User: The target is a Rho termination factor N-terminal domain-containing protein from Staphylococcus, and the binder is an antibody Fv. How does the starting design sit on it?

Target: MTLYKVEVQFLDGQDDNHLYKIGDIYPRVGIKPTQKRIEELSSDNNRRNVVAISKLDLNKLKLSELRELAEQRGIDDVSTRKKVDLIEALEGAK

Starting design: VH: EVQLVQSGAEVKKPGESLKISCKGSGYDFEEWAIGWVRQMPGKGLEWMGMIDPDIDKTYYSEKFKVQVTISADKSISTAYLQWSSLKASDTAMYYCARATTVMEGGIDYWGQGTLVTVSS VL: DIVMTQTPLSLSVTPGQPASISCRSSQSLTQHMGLNVLHWYLQKPGQSPQLLIYENSKLESGVPDRFSGSGSGTDFTLKISRVEAEDVGVYYCMQSLRRPKTFGQGTKVEIK

The two are predicted to dock like this:
Amino acid sequence: MTLYKVEVQFLDGQDDNHLYKIGDIYPRVGIKPTQKRIEELSSDNNRRNVVAISKLDLNKLKLSELRELAEQRGIDDVSTRKKVDLIEALEGAK
Amino acid sequence: EVQLVQSGAEVKKPGESLKISCKGSGYDFEEWAIGWVRQMPGKGLEWMGMIDPDIDKTYYSEKFKVQVTISADKSISTAYLQWSSLKASDTAMYYCARATTVMEGGIDYWGQGTLVTVSS
Amino acid sequence: DIVMTQTPLSLSVTPGQPASISCRSSQSLTQHMGLNVLHWYLQKPGQSPQLLIYENSKLESGVPDRFSGSGSGTDFTLKISRVEAEDVGVYYCMQSLRRPKTFGQGTKVEIK
Repeated sequence: MTLYKVEVQFLDGQDDNHLYKIGDIYPRVGIKPTQKRIEELSSDNNRRNVVAISKLDLNKLKLSELRELAEQRGIDDVSTRKKVDLIEALEGAK
Repeated sequence: EVQLVQSGAEVKKPGESLKISCKGSGYDFEEWAIGWVRQMPGKGLEWMGMIDPDIDKTYYSEKFKVQVTISADKSISTAYLQWSSLKASDTAMYYCARATTVMEGGIDYWGQGTLVTVSS
Repeated sequence: DIVMTQTPLSLSVTPGQPASISCRSSQSLTQHMGLNVLHWYLQKPGQSPQLLIYENSKLESGVPDRFSGSGSGTDFTLKISRVEAEDVGVYYCMQSLRRPKTFGQGTKVEIK
């Protein structure tokens, strides 16, 4: 599953009006958005003319950032995993 | 450019069924919710519920949950409001309205309204 | 459900004078970073409602700048700096923070 960084605050009407803040990870754990939803949130074709999410490039994160992200998303043994293993686990998480 | 065009006025008797329509054009129909708003004669606006065509999910105000059915056919960019058995108290103006599902959840475009009159 | 209460319910205004409409919510509509999830609509006589102001303070395209919105939390105000004949109708506030969306009772604005 591709993860996205939230670029602007928004309420997600498809997720019970969950508030995403700038810097949050989209989608939150347990949500499987449609491809159409991802395209909508990634475009500036909206009332505010802003892009709400952008693809998170896991390879650009520091090991400490990957461990924090992986722990937040429920991945085990984050302190002992290598960067490559954390990225694989994050991309496979649902 | 964005338009919501509703079906014409209806005159019905109690106990009859009815399905009214709202056709959206000038935008990507699946990216927006369509809500329904009731306005009883001389009264204010009441939110009834909405459908999100992207995920085919319908949400109702508790007051209307068992009284009406909201649906959509995204292949023809059309939302529907229907009753299985009309009552005289269903006499009202019914508006469809386009709502964002991102950020504020506000309504930005309204249909012209469908007047439903139910009398014996 | 979030209850929206408008005051006054009716307002008679001399042309060219200011008008002010209050909207009070039963729960705060202010979110992180000051986002106010409240909108204003005008229903002119014989017409569908139209959006005037979204997120409390942002004017919809084509709406004159004599309209403005202010407030936060549970208290919001729509102001018309100089009422014109075309401003006649019923004004509604609406919250979209919590399901179901809810409207105020409406404020009828008339010209004296």

Reply: Heavy and light chain residues carry H: and L:, target residues have no prefix, and numbering is sequential along each chain. CDR-H3 lies against the target's F10 and L41 and makes backbone hydrogen bonds with L11 and G13. CDR-H1 meets the helix bearing K36 and E40, while CDR-H2 meets Q14. CDR-L2 faces the loop arginines R47 and R48, and the other light loops reach Q9, D16 and N17. Every structure and every effect on binding here comes from computation rather than experiment.

User: What does L:L97Y do in CDR-L3?

Reply: The variant is predicted to bind much more weakly. The leucine's backbone hydrogen-bonds to N17, and with tyrosine no reliable pose emerges. The larger ring may not fit there.

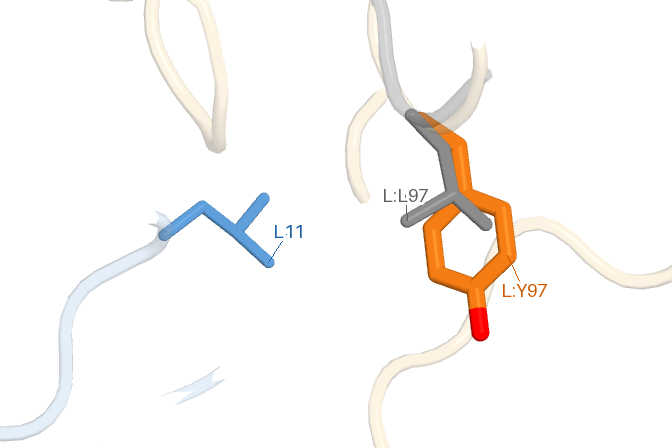
L:L97Y near L11, overlaid on the template's pose, with the old side chain gray, the new one orange and target residues blue. The close-ups each come from a single predicted structure, whose polar contacts are dashed; some don't hold up in repeat predictions, and the text doesn't count them.

User: And L:L35A in CDR-L1?

Reply: Predicted binding is far weaker, and the binder cannot be placed with confidence. The leucine only grazes Q9, so its contacts do not explain so large a loss.

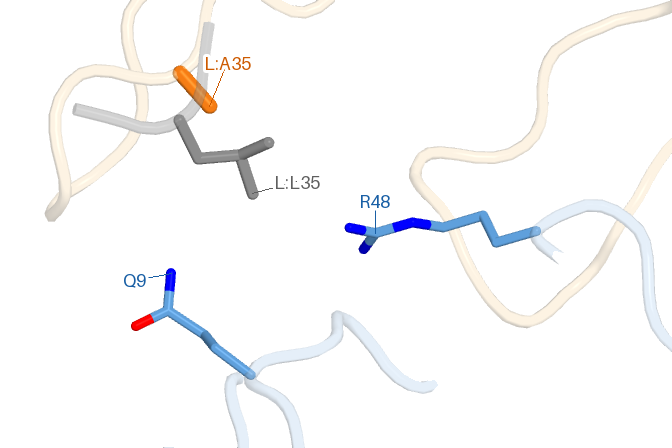
L:L35A beside Q9 and R48.

User: What about H:D54H in CDR-H2 with H:E104Q in CDR-H3?

Reply: This pair is predicted to bind much more weakly. H:D54 hydrogen-bonds to Q14 and T34 and rests against K36, while H:E104 brushes R48. The variant's pose is uncertain. Removing acids near basic target residues probably hurts, but neither edit is isolated.

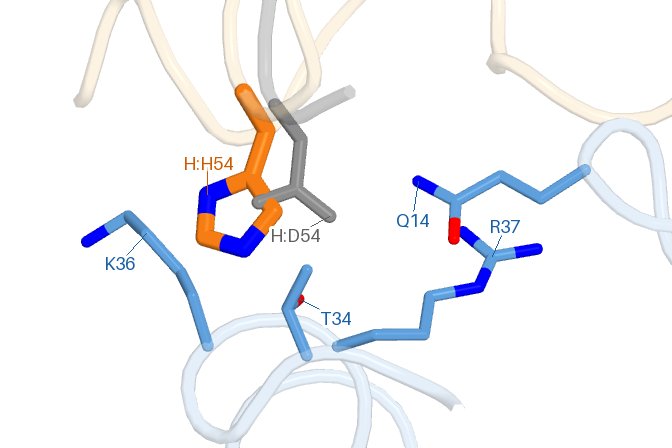
H:D54H on the template's pose, among Q14, T34, K36 and R37.

User: How does L:L35V fare?

Reply: It is predicted to bind more weakly, though the drop is smaller than with alanine. No dependable pose shows what replaces the faint Q9 contact. Valine keeps more of leucine's bulk, which may help support the loop.

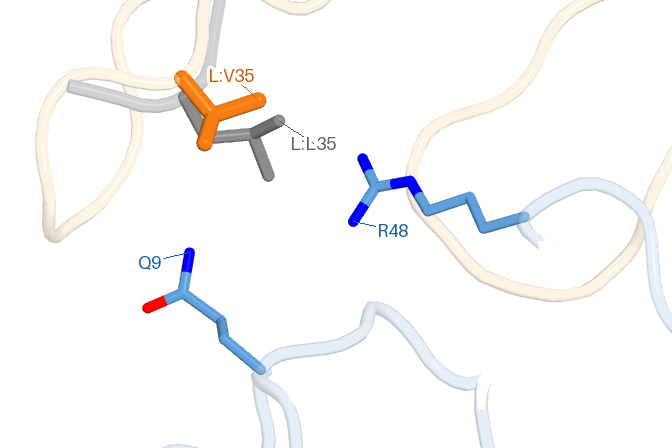
L:L35V beside Q9 and R48.

User: What happens with H:T101P and H:V102T in CDR-H3?

Reply: Much weaker binding is predicted, with no settled pose. In the template, the best design so far, H:T101 hydrogen-bonds to R37 and the G13 backbone, and H:V102 sits against F10 and L41. Proline could distort the loop, and threonine brings a hydroxyl to a hydrophobic patch, so either might contribute.

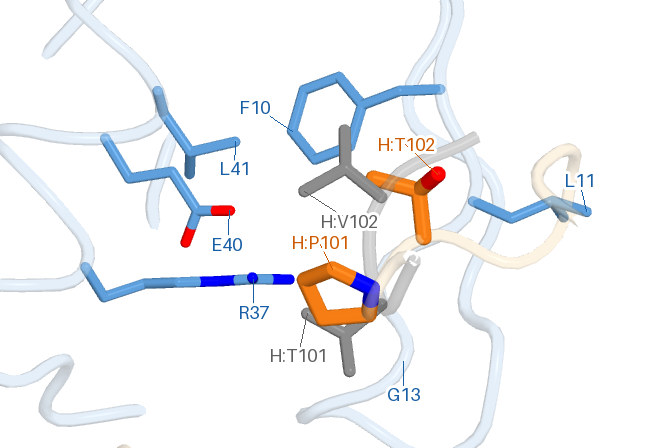
H:T101P and H:V102T on the template's pose, with F10, G13, R37 and L41.

User: And H:D28Q in CDR-H1?

Reply: The variant is predicted to bind more weakly. The aspartate forms a salt bridge with K36 on the helix. Glutamine's placement is uncertain, but a neutral amide cannot keep that charge pairing, which likely explains the loss.

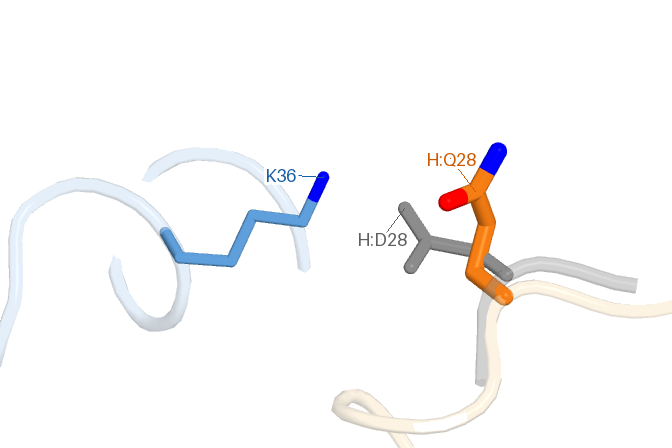
H:D28Q next to K36.

User: What does H:D52S do in CDR-H2?

Reply: It greatly weakens predicted binding. The aspartate hydrogen-bonds to Q14, and the serine variant has no trustworthy pose. Serine may be too short to reach the same partner.

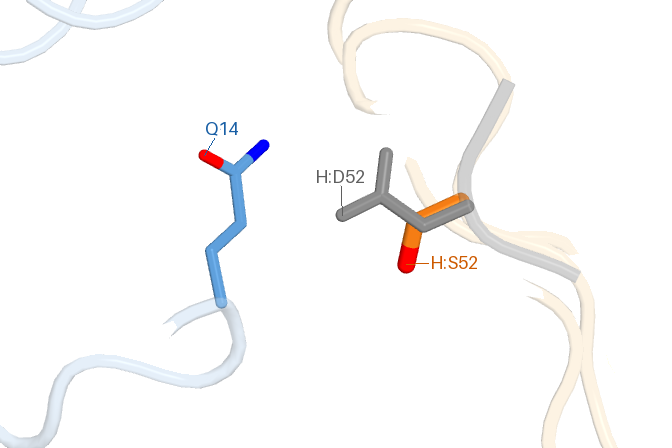
H:D52S on the template's pose, next to Q14.

User: How about L:E55K in CDR-L2 with L:R98Q in CDR-L3?

Reply: That variant is expected to bind far more weakly, and its pose is unresolved. L:E55 forms a salt bridge with R48, whereas L:R98 hardly reaches N17. Lysine would turn attraction to R48 into repulsion, a plausible cause, although the edits are not separated.

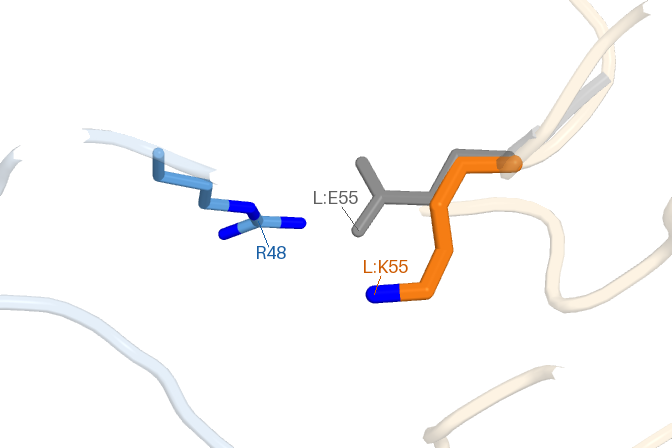
L:E55K on the template's pose, facing R48.

User: And H:M103E in CDR-H3?

Reply: Predicted binding falls steeply. The methionine lies against R48 and pairs its backbone with L11, but glutamate yields no reliable pose. Despite the nearby arginine, this spot seems to suit a hydrophobic side chain, perhaps because a charge is costly to bury.

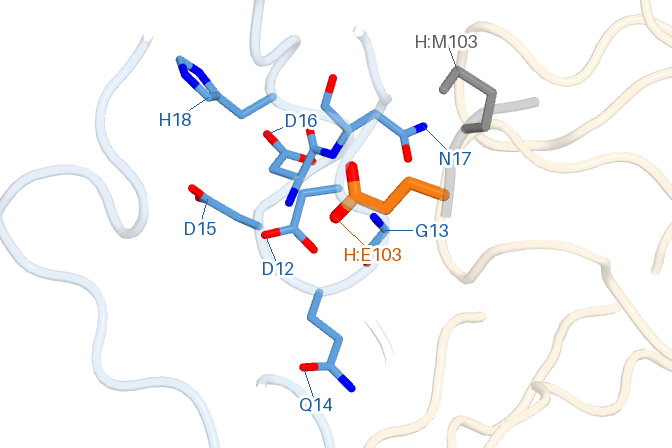
H:M103E on the template's pose, with the target stretch from D12 to H18.

User: What about H:E30I in CDR-H1 together with L:E55Q?

Reply: The pair is predicted to bind much more weakly. H:E30 leans on K36 and L:E55 pairs with R48, while their replacements cannot be confidently located. Each edit removes an acid beside a basic target residue, so either or both could be responsible.

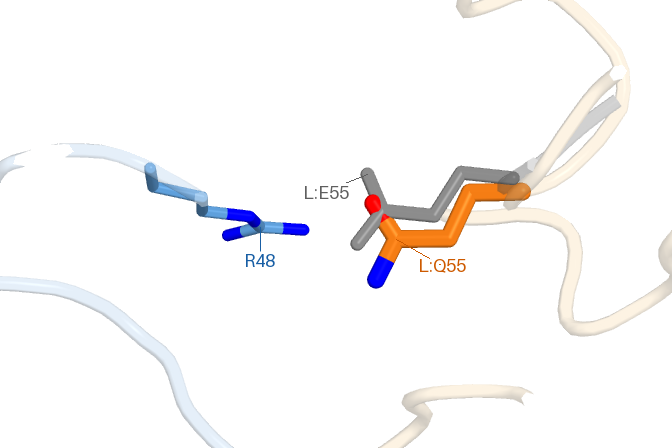
L:E55Q on the template's pose, facing R48.

User: What does H:T101P do alone?

Reply: It too is predicted to bind far more weakly, so the proline is damaging even without H:V102T. The pose is again uncertain. Proline lacks a backbone NH and restricts the loop's shape, which probably disrupts the backbone bonds to G13 and R37.

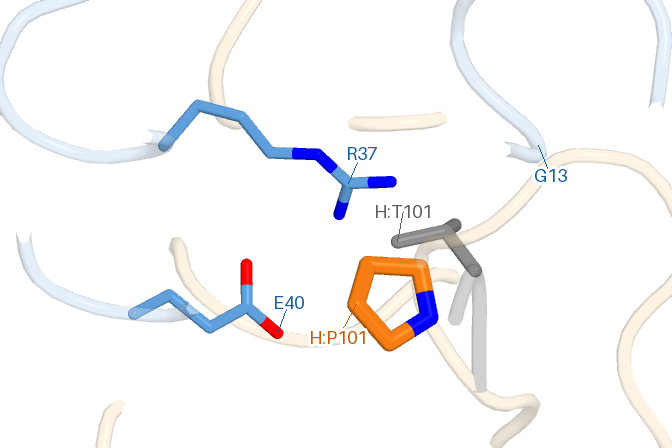
H:T101P on the template's pose, near G13, R37 and E40.

User: And H:E31L in CDR-H1?

Reply: This variant is predicted to bind more tightly and becomes the template. The glutamate sits against the target's E40, putting like charges together. Leucine rests on both E40 and K36, and neighbouring H:E30 gains a salt bridge with K36. The likely benefit is keeping contact with the helix while removing the repulsion.

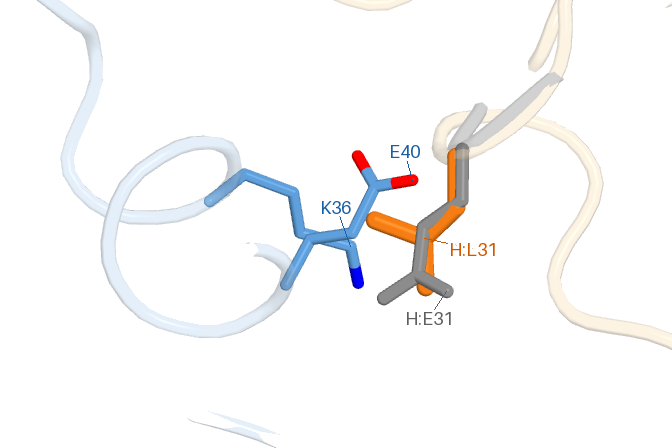
H:E31L beside K36 and E40.

User: How do H:T101V and H:M103F fare together?

Reply: Tighter binding is predicted, and both edits join the template. Valine gives up threonine's hydrogen bonds to R37 but keeps the backbone bond to G13 and nestles against G13, Q14 and R37. Where methionine rests on R48, phenylalanine also reaches F10, L41, N46 and A52, with its backbone bonded to L11.

Elsewhere, R37 gains a hydrogen bond to the H:L31 backbone and a salt bridge with H:D54, while packing is lost between H:E30 and K36 and between L:Y54 and R47. Fuller hydrophobic contact is a reasonable explanation, but the credit belongs to the pair.

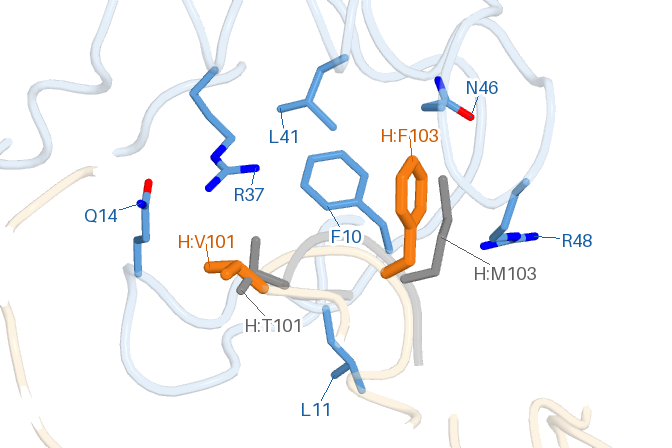
H:T101V and H:M103F among F10, L11, Q14, R37, L41, N46 and R48.

User: What about L:H32G in CDR-L1?

Reply: Predicted binding is about the same, so the template keeps histidine. That residue lies against K21 and bonds to Q9 through its backbone. Glycine only skims Q9 and L19, but the L:M33 backbone picks up a hydrogen bond to Q9, which may compensate.

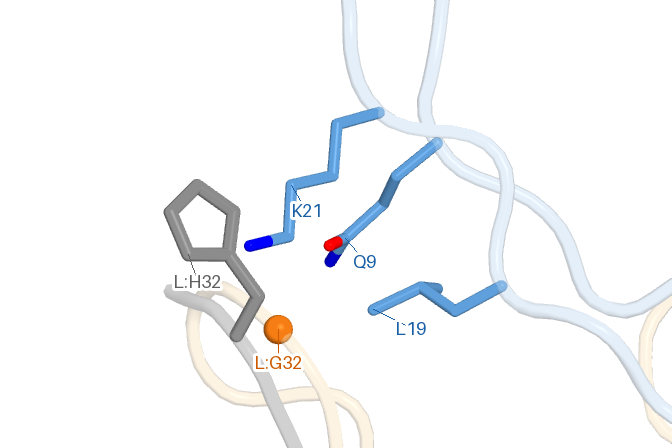
L:H32G near Q9, L19 and K21.

User: And H:E30A with L:R99Y in CDR-L3?

Reply: The variant is predicted to bind much more weakly. Alanine loses the K36 salt bridge and just brushes R37. Tyrosine loses the arginine's salt bridge with D16 and its hydrogen bond to the G13 backbone, making only glancing contact with G13 and N17. H:Y59 gains a bond to that backbone, apparently not enough to offset the losses. Each edit's share is unknown.

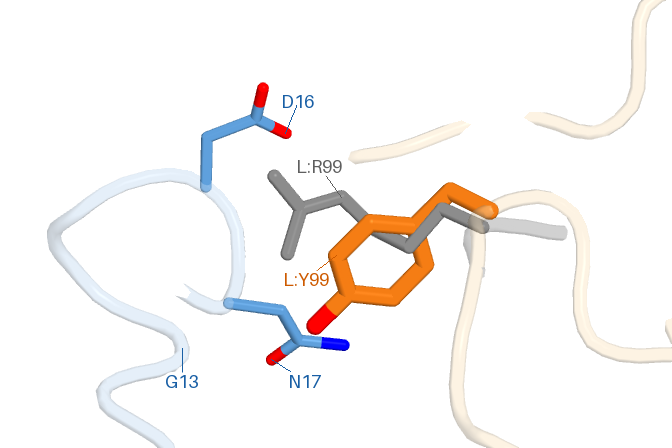
L:R99Y near G13, D16 and N17.

User: What does H:G106E do in CDR-H3?

Reply: It tightens predicted binding and is carried into the template. Glycine has no lasting target contact, whereas glutamate forms salt bridges with R47 and R48. L:Y54 also settles against R48, though H:D54 no longer packs against T34, nor H:F103 against A52. The added acid seems to complement this positively charged loop.

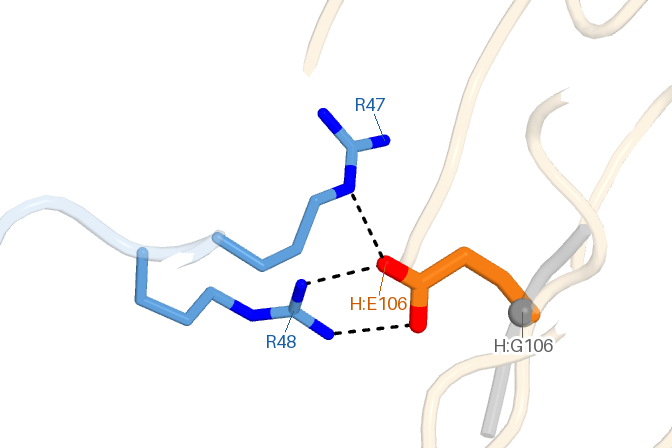
H:G106E beside R47 and R48.

User: How does L:L35V fare on this template?

Reply: Here predicted binding is essentially unchanged, and leucine stays. Leucine lightly touches Q9 and L19, and valine only Q9. H:E104 trades its R48 salt bridge for contact with L11, L:H32 gains packing against Q9, and H:F103 loses it against F10. The same edit sets back the starting design, so the edits adopted since may make the interface more tolerant.

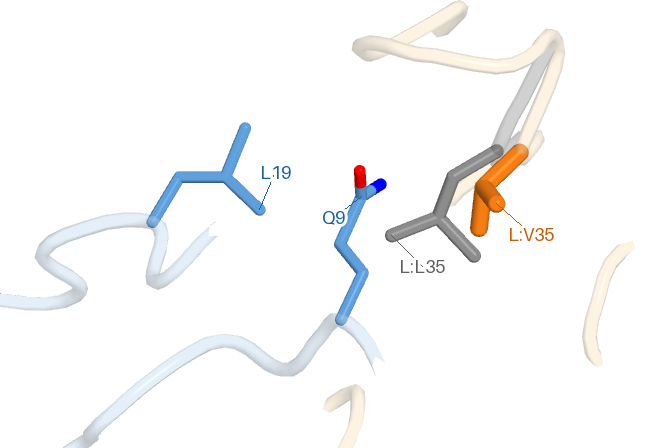
L:L35V beside Q9 and L19.

User: And H:E106R?

Reply: This variant is predicted to bind far more weakly, so glutamate stays. The salt bridges with R47 and R48 disappear, as does the packing of L:Y54 against R48. Arginine hydrogen-bonds to the R47 backbone but brings its positive charge close to that residue's own. This suggests that the position needs negative charge more than mere length.

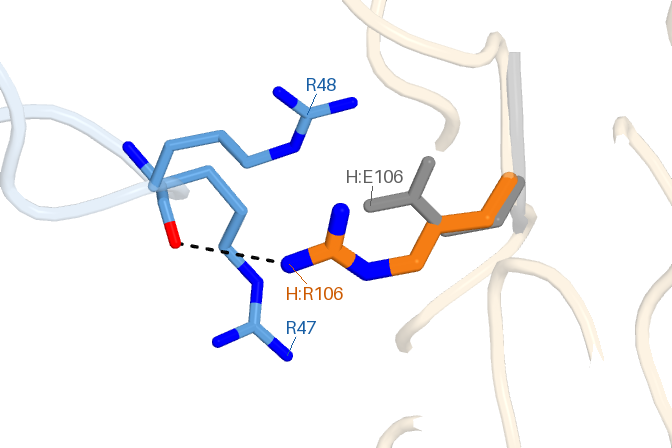
H:E106R beside R47 and R48.

User: Which design is best overall?

Reply: The one carrying H:E31L, H:T101V, H:M103F and H:G106E. It is predicted to bind much more tightly than the start, with a confidently modelled interface.

Its sequence: VH: EVQLVQSGAEVKKPGESLKISCKGSGYDFELWAIGWVRQMPGKGLEWMGMIDPDIDKTYYSEKFKVQVTISADKSISTAYLQWSSLKASDTAMYYCARATVVFEGEIDYWGQGTLVTVSS VL: DIVMTQTPLSLSVTPGQPASISCRSSQSLTQHMGLNVLHWYLQKPGQSPQLLIYENSKLESGVPDRFSGSGSGTDFTLKISRVEAEDVGVYYCMQSLRRPKTFGQGTKVEIK

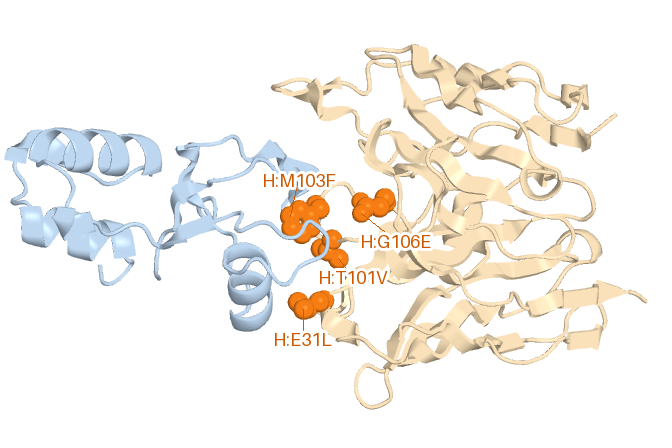
The whole final complex, with the target pale blue, the binder pale orange and side chains that differ from the start as orange spheres.

User: What does this target want from a binder?

Reply: The predictions favor a hydrophobic CDR-H3 centre surrounded by matched charges. H:V101, H:V102 and H:F103 cover the surface around F10, R37 and L41 while holding backbone bonds to G13 and L11. The R47 and R48 loop suits acids, most clearly H:E106, alongside H:E104, H:D108, L:E55 and L:E60. On the helix, K36 and R37 pair with H:D28 and H:D54, but the position near E40 does better with nonpolar H:L31. H:D52 supplies a hydrogen bond to Q14, and L:R99 a positive charge for D16.

They disfavor proline in place of H:V101, an acid in place of H:L31 or H:F103, and added positive charge facing the arginine loop. Neutralizing H:D28 or shortening H:D52 also looks costly, and trimming L:L35 is risky despite how little of the target it touches.